# Interface replacements in a minibinder against restriction endonuclease subunit S

The target was restriction endonuclease subunit S from Pseudomonadota.

Target sequence: MKYRAYSEYKDSCVEWLGEIPARWTLEKFKYLFQVSNEKNGVEPVGQMLSVSGYRGVEVKEYNDEAKKRTLEEVAEYRVVRKGQLVVNTMWLNYSGLGVSDYEGYVSPAYRAYRFTKNVNKKYIHYLLRSNPYVMAYTSQMQGIRPNSLQIKTDDFQSLPVLLPSVVEQECIAKFLDYELDKIDLLIDKQVRLIELLKEKRQAVISYVVRRGLNHRVKLKVSGNEWLGEVPEHWGVSPGRTHECLVFERYG

Starting binder sequence: DDEEEIERFIKELKYMIKKATNKEDRDIYRELLDLLQDPDLTKEEKRFLKRMVRIVIRAFERERAQ

Computed backbone of the complex, before any changes:
């Protein structure tokens, strides 16, 4: 992009933000947010949550029942209400923060924040997870001493938050929602294609090991562009009745 | 290799959780353990996480040596 989107720009006086539109403002994090100290206690609120760098705040899934926390362990965990900002203080360099669409609880290594000013929550979600901000967190967390594992509270409370007008915040958030939904749909389709190709690879290996050493086996066209030719005696069905390369398609 | 090192870190963190004398350290050790067991981490995220775990283990060992 060779052209600026706005007529006038100014020095933000923040090295990693550079020049910003002249009418945009900066506010310190501490003036926009207040820590939420609500804890579970006897009865957990909702489900255990975590923050991934890819998808933001999500419900935490355990692949091993022995890894689940007990009711006593989660009693001290922080409650997260819908619309609160959730921060994993140990994972900020990988976008370990976001505005939650869920009500639940997070481990004590996390912080939960209520919004105290009228700002667009989706805009904030996108802003604080953006590359300039992640790079800023990374520089503050890359110390060589043990006390550099988490971003320091004072550094985070002083974090400059870039604020367009509330109307501009809403416009930016809506544009990003629309564009990112399209990108996410394309990603989902590619993931499904990769899964199908992996299944084809395994099916070919399995078939050849069992039956493909017989030179009398004849081949047929599968009718599926991705599967190509298959041994003549393989079935083609929309289910699990046969071990073959034909799979249910999504999209 | 990488999987053997991760298994050693998991064992060490579990030991450190049991021996932790304050809640703040124990919470840090538990979060590191959870992160090591996350199947969705990229190779770069795992590499960074291993560095964090090494720092924490070294700090734990220094305190016990006093």
């Amino acid at each position: 992009m060779k052209y600026r989107a706005y007529s006038e720009y100014k020095d933000s006086c923040v090295e990693w933000l550079g020049e910003i539109p002249a009418r945009w403002t900066l506010e310190k994090f501490k003036y926009l947010f207040q820590v939420s100290n609500e804890k579970n206690g006897v009865e957990p609120v909702g489900q255990m949550l975590s923050v991934s760098g890819y998808r933001g705040v999500e419900v935490k899934e355990y692949n091993d029942e022995a890894k689940k926390r007990t009711l006593e362990e989660v009693a001290e965990y922080r409650v997260v209400r819908k619309g609160q900002l959730v921060v994993n203080t140990m994972w900020l360099n990988y976008s370990g923060l976001g505005v939650s669409d869920y009500e639940g609880y997070v481990s004590p290594a996390y912080r939960a924040y209520r919004f105290t000013k009228n700002v667009n929550k989706k805009y904030i979600h996108y802003l604080l997870r953006s590359n300039p901000y992640v790079m800023a967190y990374t520089s503050q967390m890359q110390g060589i001493r043990p006390n550099s594992l988490q971003i320091k509270t004072d550094d985070f409370q002083s974090l400059p938050v870039l604020l367009p007008s509330v109307v501009e915040q809403e416009c930016i958030a809506k544009f990003l929602d629309y564009e990112l939904d399209k990108i996410d749909l394309l990603i989902d389709k590619q993931v499904r294609l990769i899964e199908l190709l992996k299944e084809k690879r395994q099916a070919v290996i399995s078939y050849v090991v069992r039956r493909g050493l017989n030179h009398r086996v004849k081949l047929k066209v599968s009718g599926n562009e991705w599967l190509g030719e298959v041994p003549e005696h393989w079935g083609v069905s929309p289910g699990r009745t046969h071990e073959c390369l034909v799979f249910e398609r999504y999209g | 290799d990488d999987e053997e090192e991760i298994e050693r870190f998991i064992k060490e963190l579990k030991y450190m959780i049991k021996k932790a004398t304050n809640k703040e350290d124990r919470d840090i050790y538990r979060e590191l353990l959870d992160l090591l067991q996350d199947p969705d981490l990229t190779k770069e995220e795992k590499r960074f996480l291993k560095r964090m775990v090494r720092i924490v283990i070294r700090a734990f060992e220094r305190e016990r040596a006093q």

All structures and changes in binding described here were computed, not measured.

## Trial 1

The complex with the binder bearing p.Glu45Asp + p.Leu49Lys was predicted to be far looser than the starting complex. Both original residues, on the binder's third helix, had rested against target Trp91, with Glu45 also reaching target Tyr94. The variant could not be placed reliably; a shorter side chain and a new charge may have disrupted this aromatic patch.

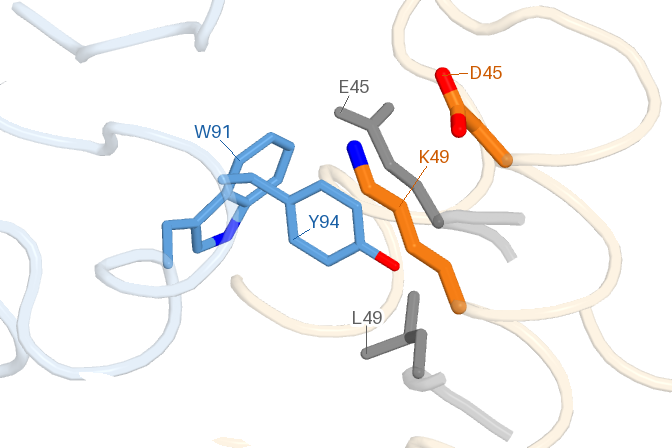
p.Glu45Asp + p.Leu49Lys beside target Trp91 and Tyr94, with old side chains gray, new ones orange and target residues blue. These views use one predicted model apiece and draw its polar contacts as dashes; only those that persist from model to model count as bonds in the text.

## Trial 2

p.Glu45Asp + p.Phe48Leu on the binder: predicted binding was sharply down against the current lead, still the starting design. Binder Phe48 had lain against target Trp91, Asn93 and Tyr94. No dependable arrangement emerged, perhaps because removing the ring and shortening residue 45 left too little surface to cover them.

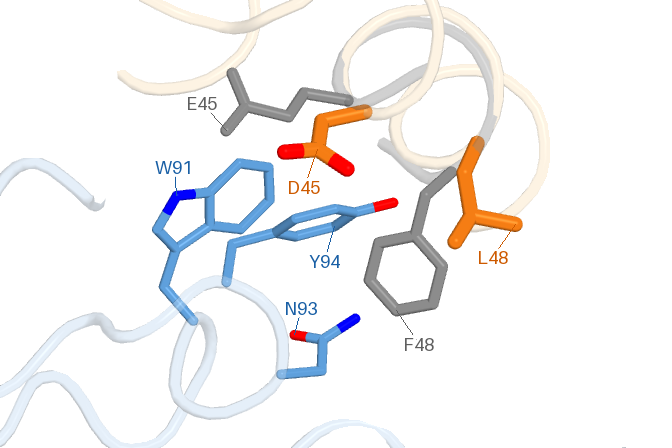
p.Glu45Asp + p.Phe48Leu overlaid on the earlier pose, with target Trp91, Asn93 and Tyr94.

## Trial 3

With p.Glu45Thr + p.Leu49Asn introduced, computed affinity fell steeply. The original contacts with target Trp91 and Tyr94 gave way to an uncertain placement. Short polar side chains plausibly made poorer partners for these rings than leucine and the methylene groups of glutamate.

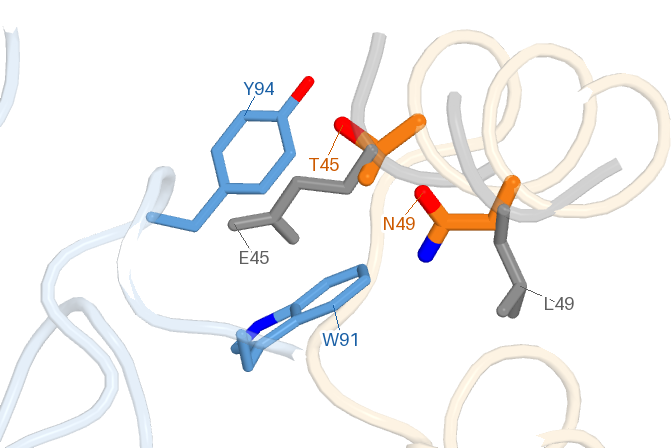
p.Glu45Thr + p.Leu49Asn overlaid on the earlier pose, with target Trp91 and Tyr94.

## Trial 4

Within the binder, p.Leu35Phe + p.Gln37Tyr greatly decreased predicted affinity. On its second helix, Leu35 had touched target Trp91 and Gln37 had touched target Lys67. Either new ring might have crowded the interface, but the modelled complex was too uncertain to tell.

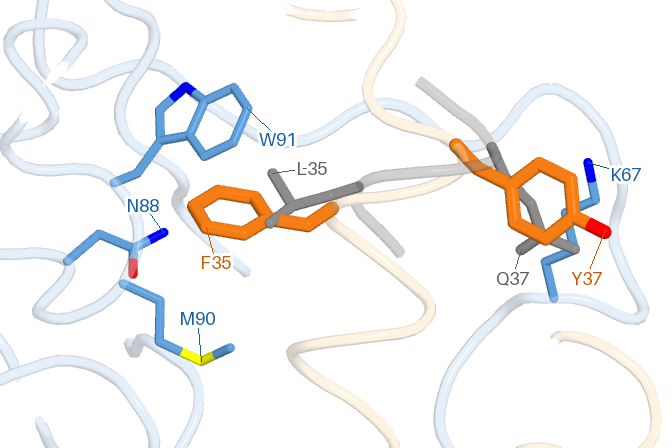
p.Leu35Phe + p.Gln37Tyr superimposed on the earlier pose, with target Lys67, Met90 and Trp91.

## Trial 5

As a variant of the current lead, p.Ile28Phe + p.Glu31His was expected to be a much weaker binder. Binder Ile28 had contacted target Met90 and Gln150, while binder Glu31 had hydrogen-bonded to target Asn88 and Ser107. No convincing fit was found, possibly because this region could not accommodate rigid rings.

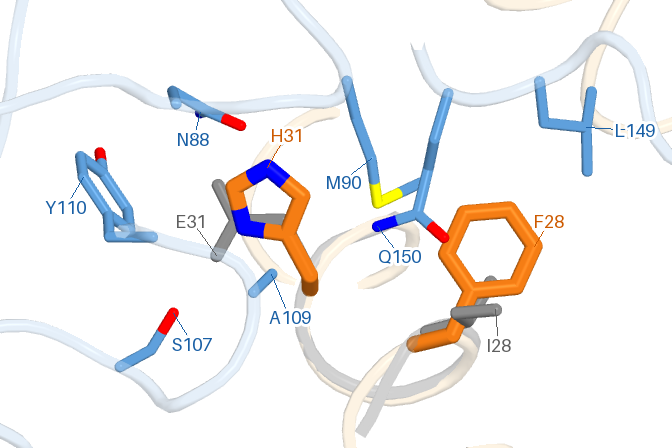
p.Ile28Phe + p.Glu31His superimposed on the earlier pose, with target Asn88, Met90, Ser107 and Gln150.

## Trial 6

p.Gln37Glu + p.Phe48Tyr rendered the binder far more potent in predicted binding, and the variant became the current lead. Binder Glu37 kept the contact with target Lys67 and added a salt bridge to target Arg69. Binder Tyr48 preserved the packing against target Trp91, Asn93 and Tyr94 and gained a hydrogen bond to that asparagine. Each replacement added a polar interaction with little change in shape, so either or both could have driven the gain.

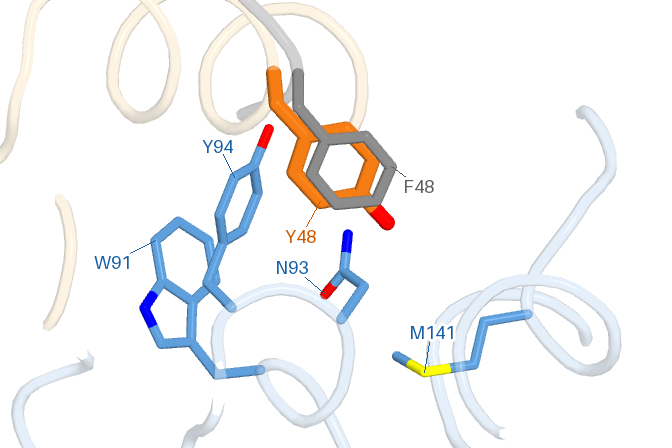
p.Phe48Tyr among target Trp91, Asn93, Tyr94 and Met141.

## Trial 7

The complex with the binder bearing p.Glu31Lys + p.Leu33Ile was modelled as far looser than with the current lead. Binder Leu33 had only grazed target Arg69, whereas binder Glu31 had bonded to target Asn88 and Ser107. The long, positive lysine was thus the likelier cause, although no trustworthy structure showed its position.

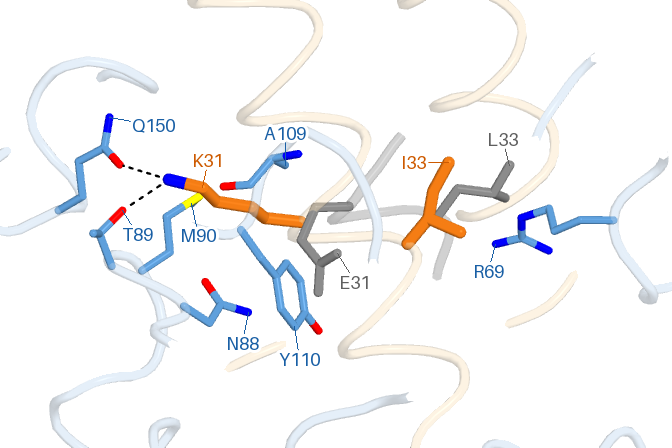
p.Glu31Lys + p.Leu33Ile with target Arg69, Asn88, Met90 and Tyr110.

## Trial 8

p.Asp27Glu + p.Pro39Glu on the binder: computed binding was far below the current lead's. Binder Glu27 still touched target Pro108 and gained a hydrogen bond to target Tyr77. Binder residue 39 lost a faint contact with target Asn63, and packing elsewhere showed gains as well as a loss. These contacts did not explain so large a drop; removing proline may have loosened the binder's loop.

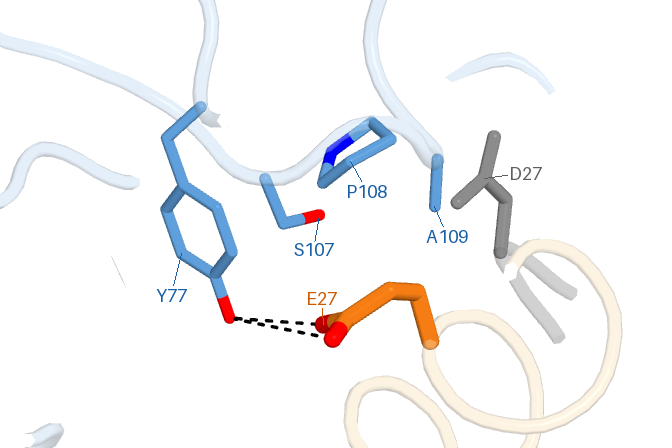
p.Asp27Glu beside target Tyr77 and Pro108.

## Trial 9

With p.Glu31Ala + p.Leu33Ile introduced, predicted affinity held about steady, and the current lead was retained. Binder Ala31 gave up the hydrogen bonds to target Asn88 and Ser107, but binder Asp34 gained one to target Tyr77, perhaps compensating. Since trial 7 shared p.Leu33Ile, the difference between them lay at binder position 31, where alanine was much better tolerated than lysine.

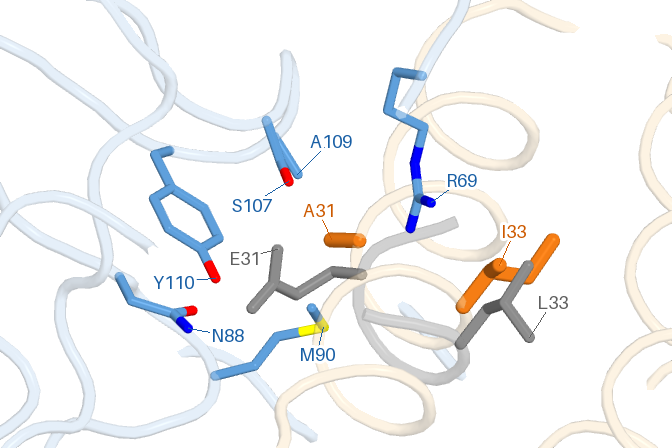
p.Glu31Ala + p.Leu33Ile with target Arg69, Asn88, Met90 and Ser107.

## Trial 10

Within the binder, p.Glu31Leu + p.Asp34Glu sharply decreased computed affinity. Binder Asp34 had formed a salt bridge with target Arg69, and the variant's contacts could not be established. Glutamate kept that charge but may have overreached, while leucine at 31 offered bulk without side-chain hydrogen bonding.

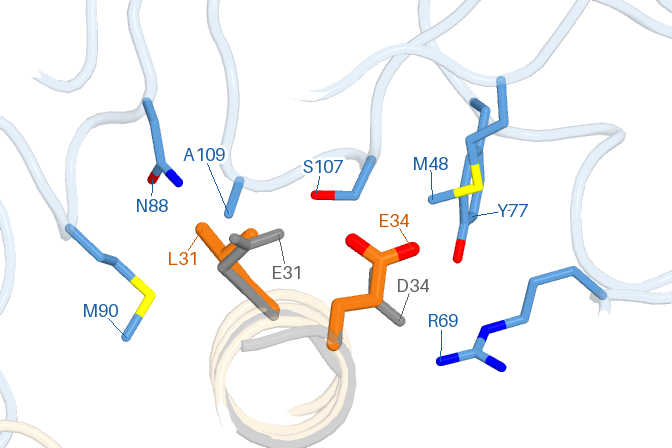
p.Glu31Leu + p.Asp34Glu overlaid on the earlier pose, with target Arg69, Tyr77, Asn88 and Ser107.

## Trial 11

As a variant of the current lead, p.Lys23Gln + p.Leu32Lys was predicted to be a far weaker binder. Binder Lys23 had only brushed target Pro108, while binder Leu32 had leaned on target Met90. The binding geometry was unresolved, but putting a charge against nonpolar methionine seemed the more probable liability.

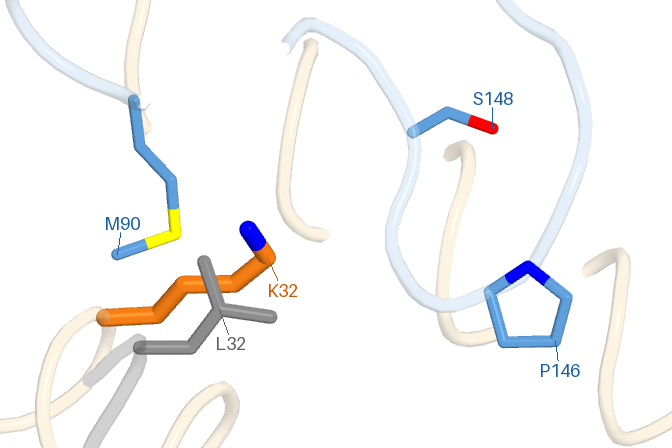
p.Leu32Lys near target Met90, Pro146 and Ser148.

## Trial 12

p.Glu44Asp + p.Leu49Glu rendered the binder much less potent in modelled binding. Binder Glu44 had scarcely reached target Tyr94, whereas binder Leu49 had sat against target Trp91. As in trials 1 and 3, a polar residue at 49 came with an unreliable placement, suggesting that the tryptophan needed a nonpolar neighbour there.

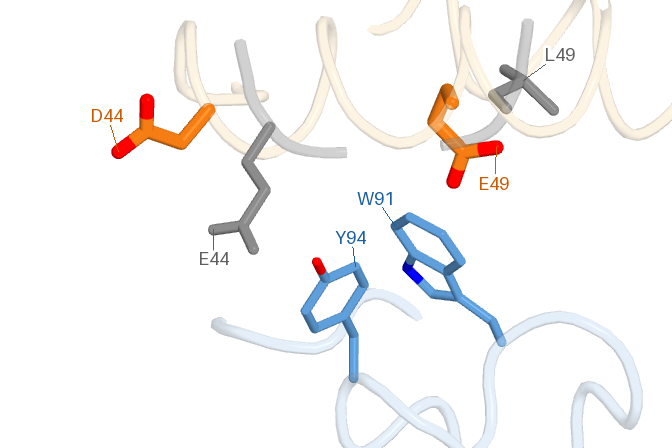
p.Glu44Asp + p.Leu49Glu beside target Trp91 and Tyr94.

## Trial 13

The complex with the binder bearing p.Asp27Ala + p.Met52Leu was predicted to be looser than with the current lead. Binder Ala27 kept the contact with target Pro108. Binder Met52 had spanned target Met90 and Leu149, but leucine reached only the latter, and binder Glu31 traded its hydrogen bond with target Ser107 for one with target Tyr110. Branched leucine may have fitted less well than flexible methionine.

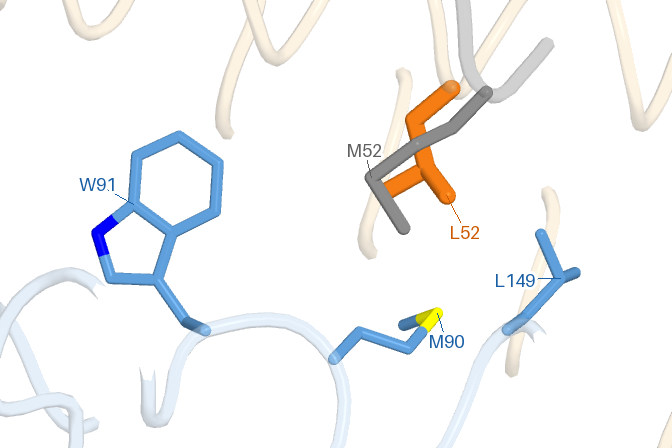
p.Met52Leu among target Met90, Trp91 and Leu149.

## Trial 14

p.Arg30Ile + p.Met52Leu on the binder: expected binding was steeply down against the current lead. Binder Arg30 had formed a salt bridge with target Glu73, despite lying near the like charge of target Arg69. Losing that bridge may have compounded poorer packing at binder position 52, though no reliable structure confirmed it.

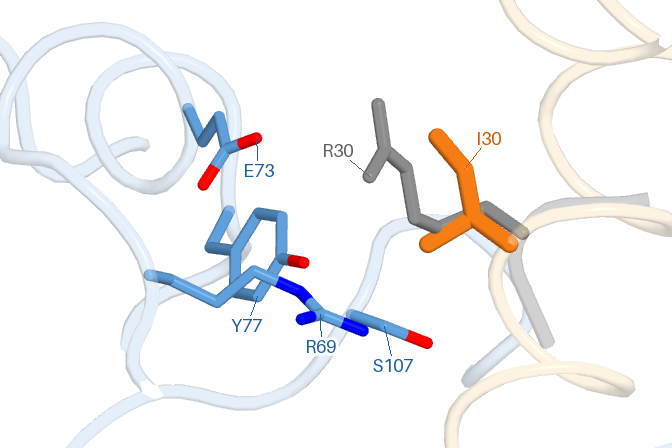
p.Arg30Ile near target Arg69, Glu73 and Tyr77.

## Trial 15

With p.Glu31Ser + p.Leu49Ala introduced, predicted affinity rose, and the variant became the current lead. Binder Ser31 replaced glutamate's hydrogen bonds to target Asn88 and Ser107 with one to the backbone of target Ala109. Binder Ala49, still nonpolar, stayed against target Trp91, and binder Asp34 gained contacts with target Met48 and Tyr77. Smaller side chains may have let the helices seat better, but neither replacement was tested alone.

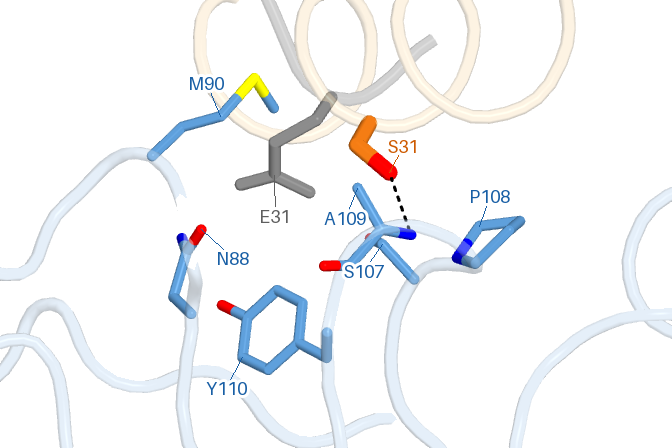
p.Glu31Ser with target Asn88, Ser107 and Ala109.

## Trial 16

Within the binder, p.Ser31Thr + p.Glu63Lys increased computed affinity, and both replacements were carried into the current lead. Binder Thr31 kept the hydrogen bond to the backbone of target Ala109 and, with an extra methyl group, also nestled against target Met90, Ser107 and Tyr110. Binder Asp34, Glu37 and Pro39 gained contacts with target Tyr62. Binder residue 63 made no lasting contact in either form, so threonine was the likelier contributor, although a charge effect remained possible.

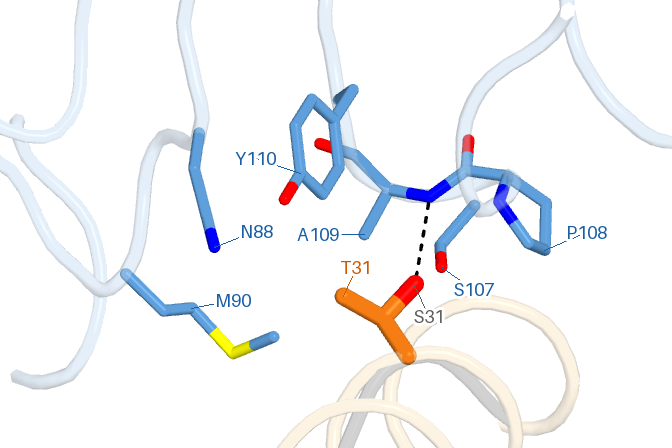
p.Ser31Thr with target Met90, Ser107, Ala109 and Tyr110.

## Trial 17

As a variant of the current lead, p.Asp27Ala + p.Arg30Ile was predicted to bind about equally well and was not kept. Binder Ala27 still met target Pro108. Binder Ile30 lost the salt bridge to target Glu73 but stayed against target Tyr77 and Pro108. Relief of repulsion from target Arg69 may have offset the loss.

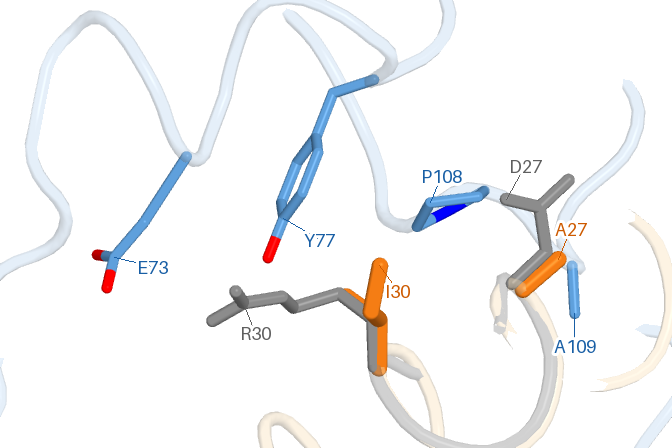
p.Asp27Ala + p.Arg30Ile beside target Glu73, Tyr77 and Pro108.

## Trial 18

p.Arg30Ile + p.Val56Ala left the binder about as potent in predicted binding, and the current lead stood. Binder Ile30 again retained packing without the salt bridge, and binder residue 56 only skimmed target Leu149 before and after. Binder Ile55 lost contact with target Ile144 and Arg145 at no evident net cost. Isoleucine's repeated tolerance suggested that the drop in trial 14 depended on p.Met52Leu or on the earlier background.

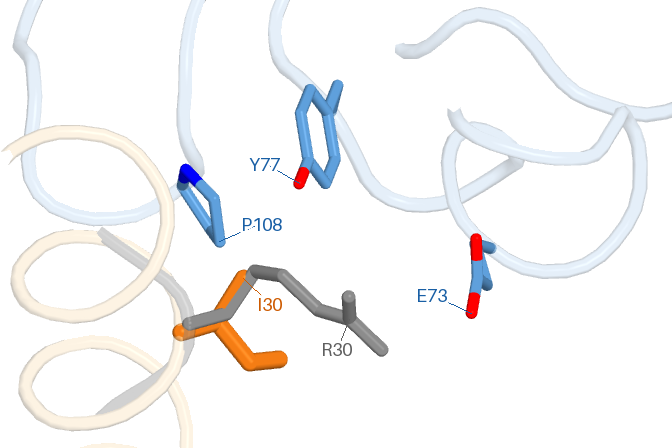
p.Arg30Ile beside target Glu73, Tyr77 and Pro108.

## Final design and what the target favored

The best design came from trial 16 and carried p.Glu31Thr + p.Gln37Glu + p.Phe48Tyr + p.Leu49Ala + p.Glu63Lys relative to the start. It was predicted to bind far better than the starting design, with a confidently modelled interface.

Final binder sequence: DDEEEIERFIKELKYMIKKATNKEDRDIYRTLLDLLEDPDLTKEEKRYAKRMVRIVIRAFERKRAQ

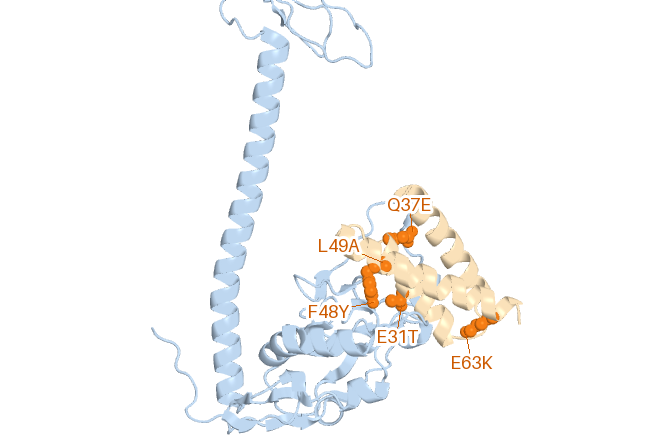
The final complex, with the target pale blue, the binder pale orange and side chains differing from the start as orange spheres.

On the binder's second helix, the predictions favored a small hydroxyl-bearing residue at 31, with threonine in the best design bonding to the backbone of target Ala109. They favored aliphatic residues at 28, 32 and 35 against target Met90 and Trp91, and aspartate at 34 and glutamate at 37 opposite target Arg69.

On the third helix, they favored binder Glu45, Tyr48, a nonpolar residue at 49 and flexible Met52 around target Trp91, with binder Ile55 and Ala59 covering target Pro146. Binder positions 27, 30 and 56 tolerated some smaller nonpolar residues in the final background.

Because replacements came in pairs, most individual preferences remained inferences. The predictions disfavored variants with histidine, lysine or leucine at binder position 31, lysine at 32, polar residues at 49, new rings at 28, 35 or 37, shorter side chains at 45, leucine at 48 or 52, or glutamate at 27, 34 or 39.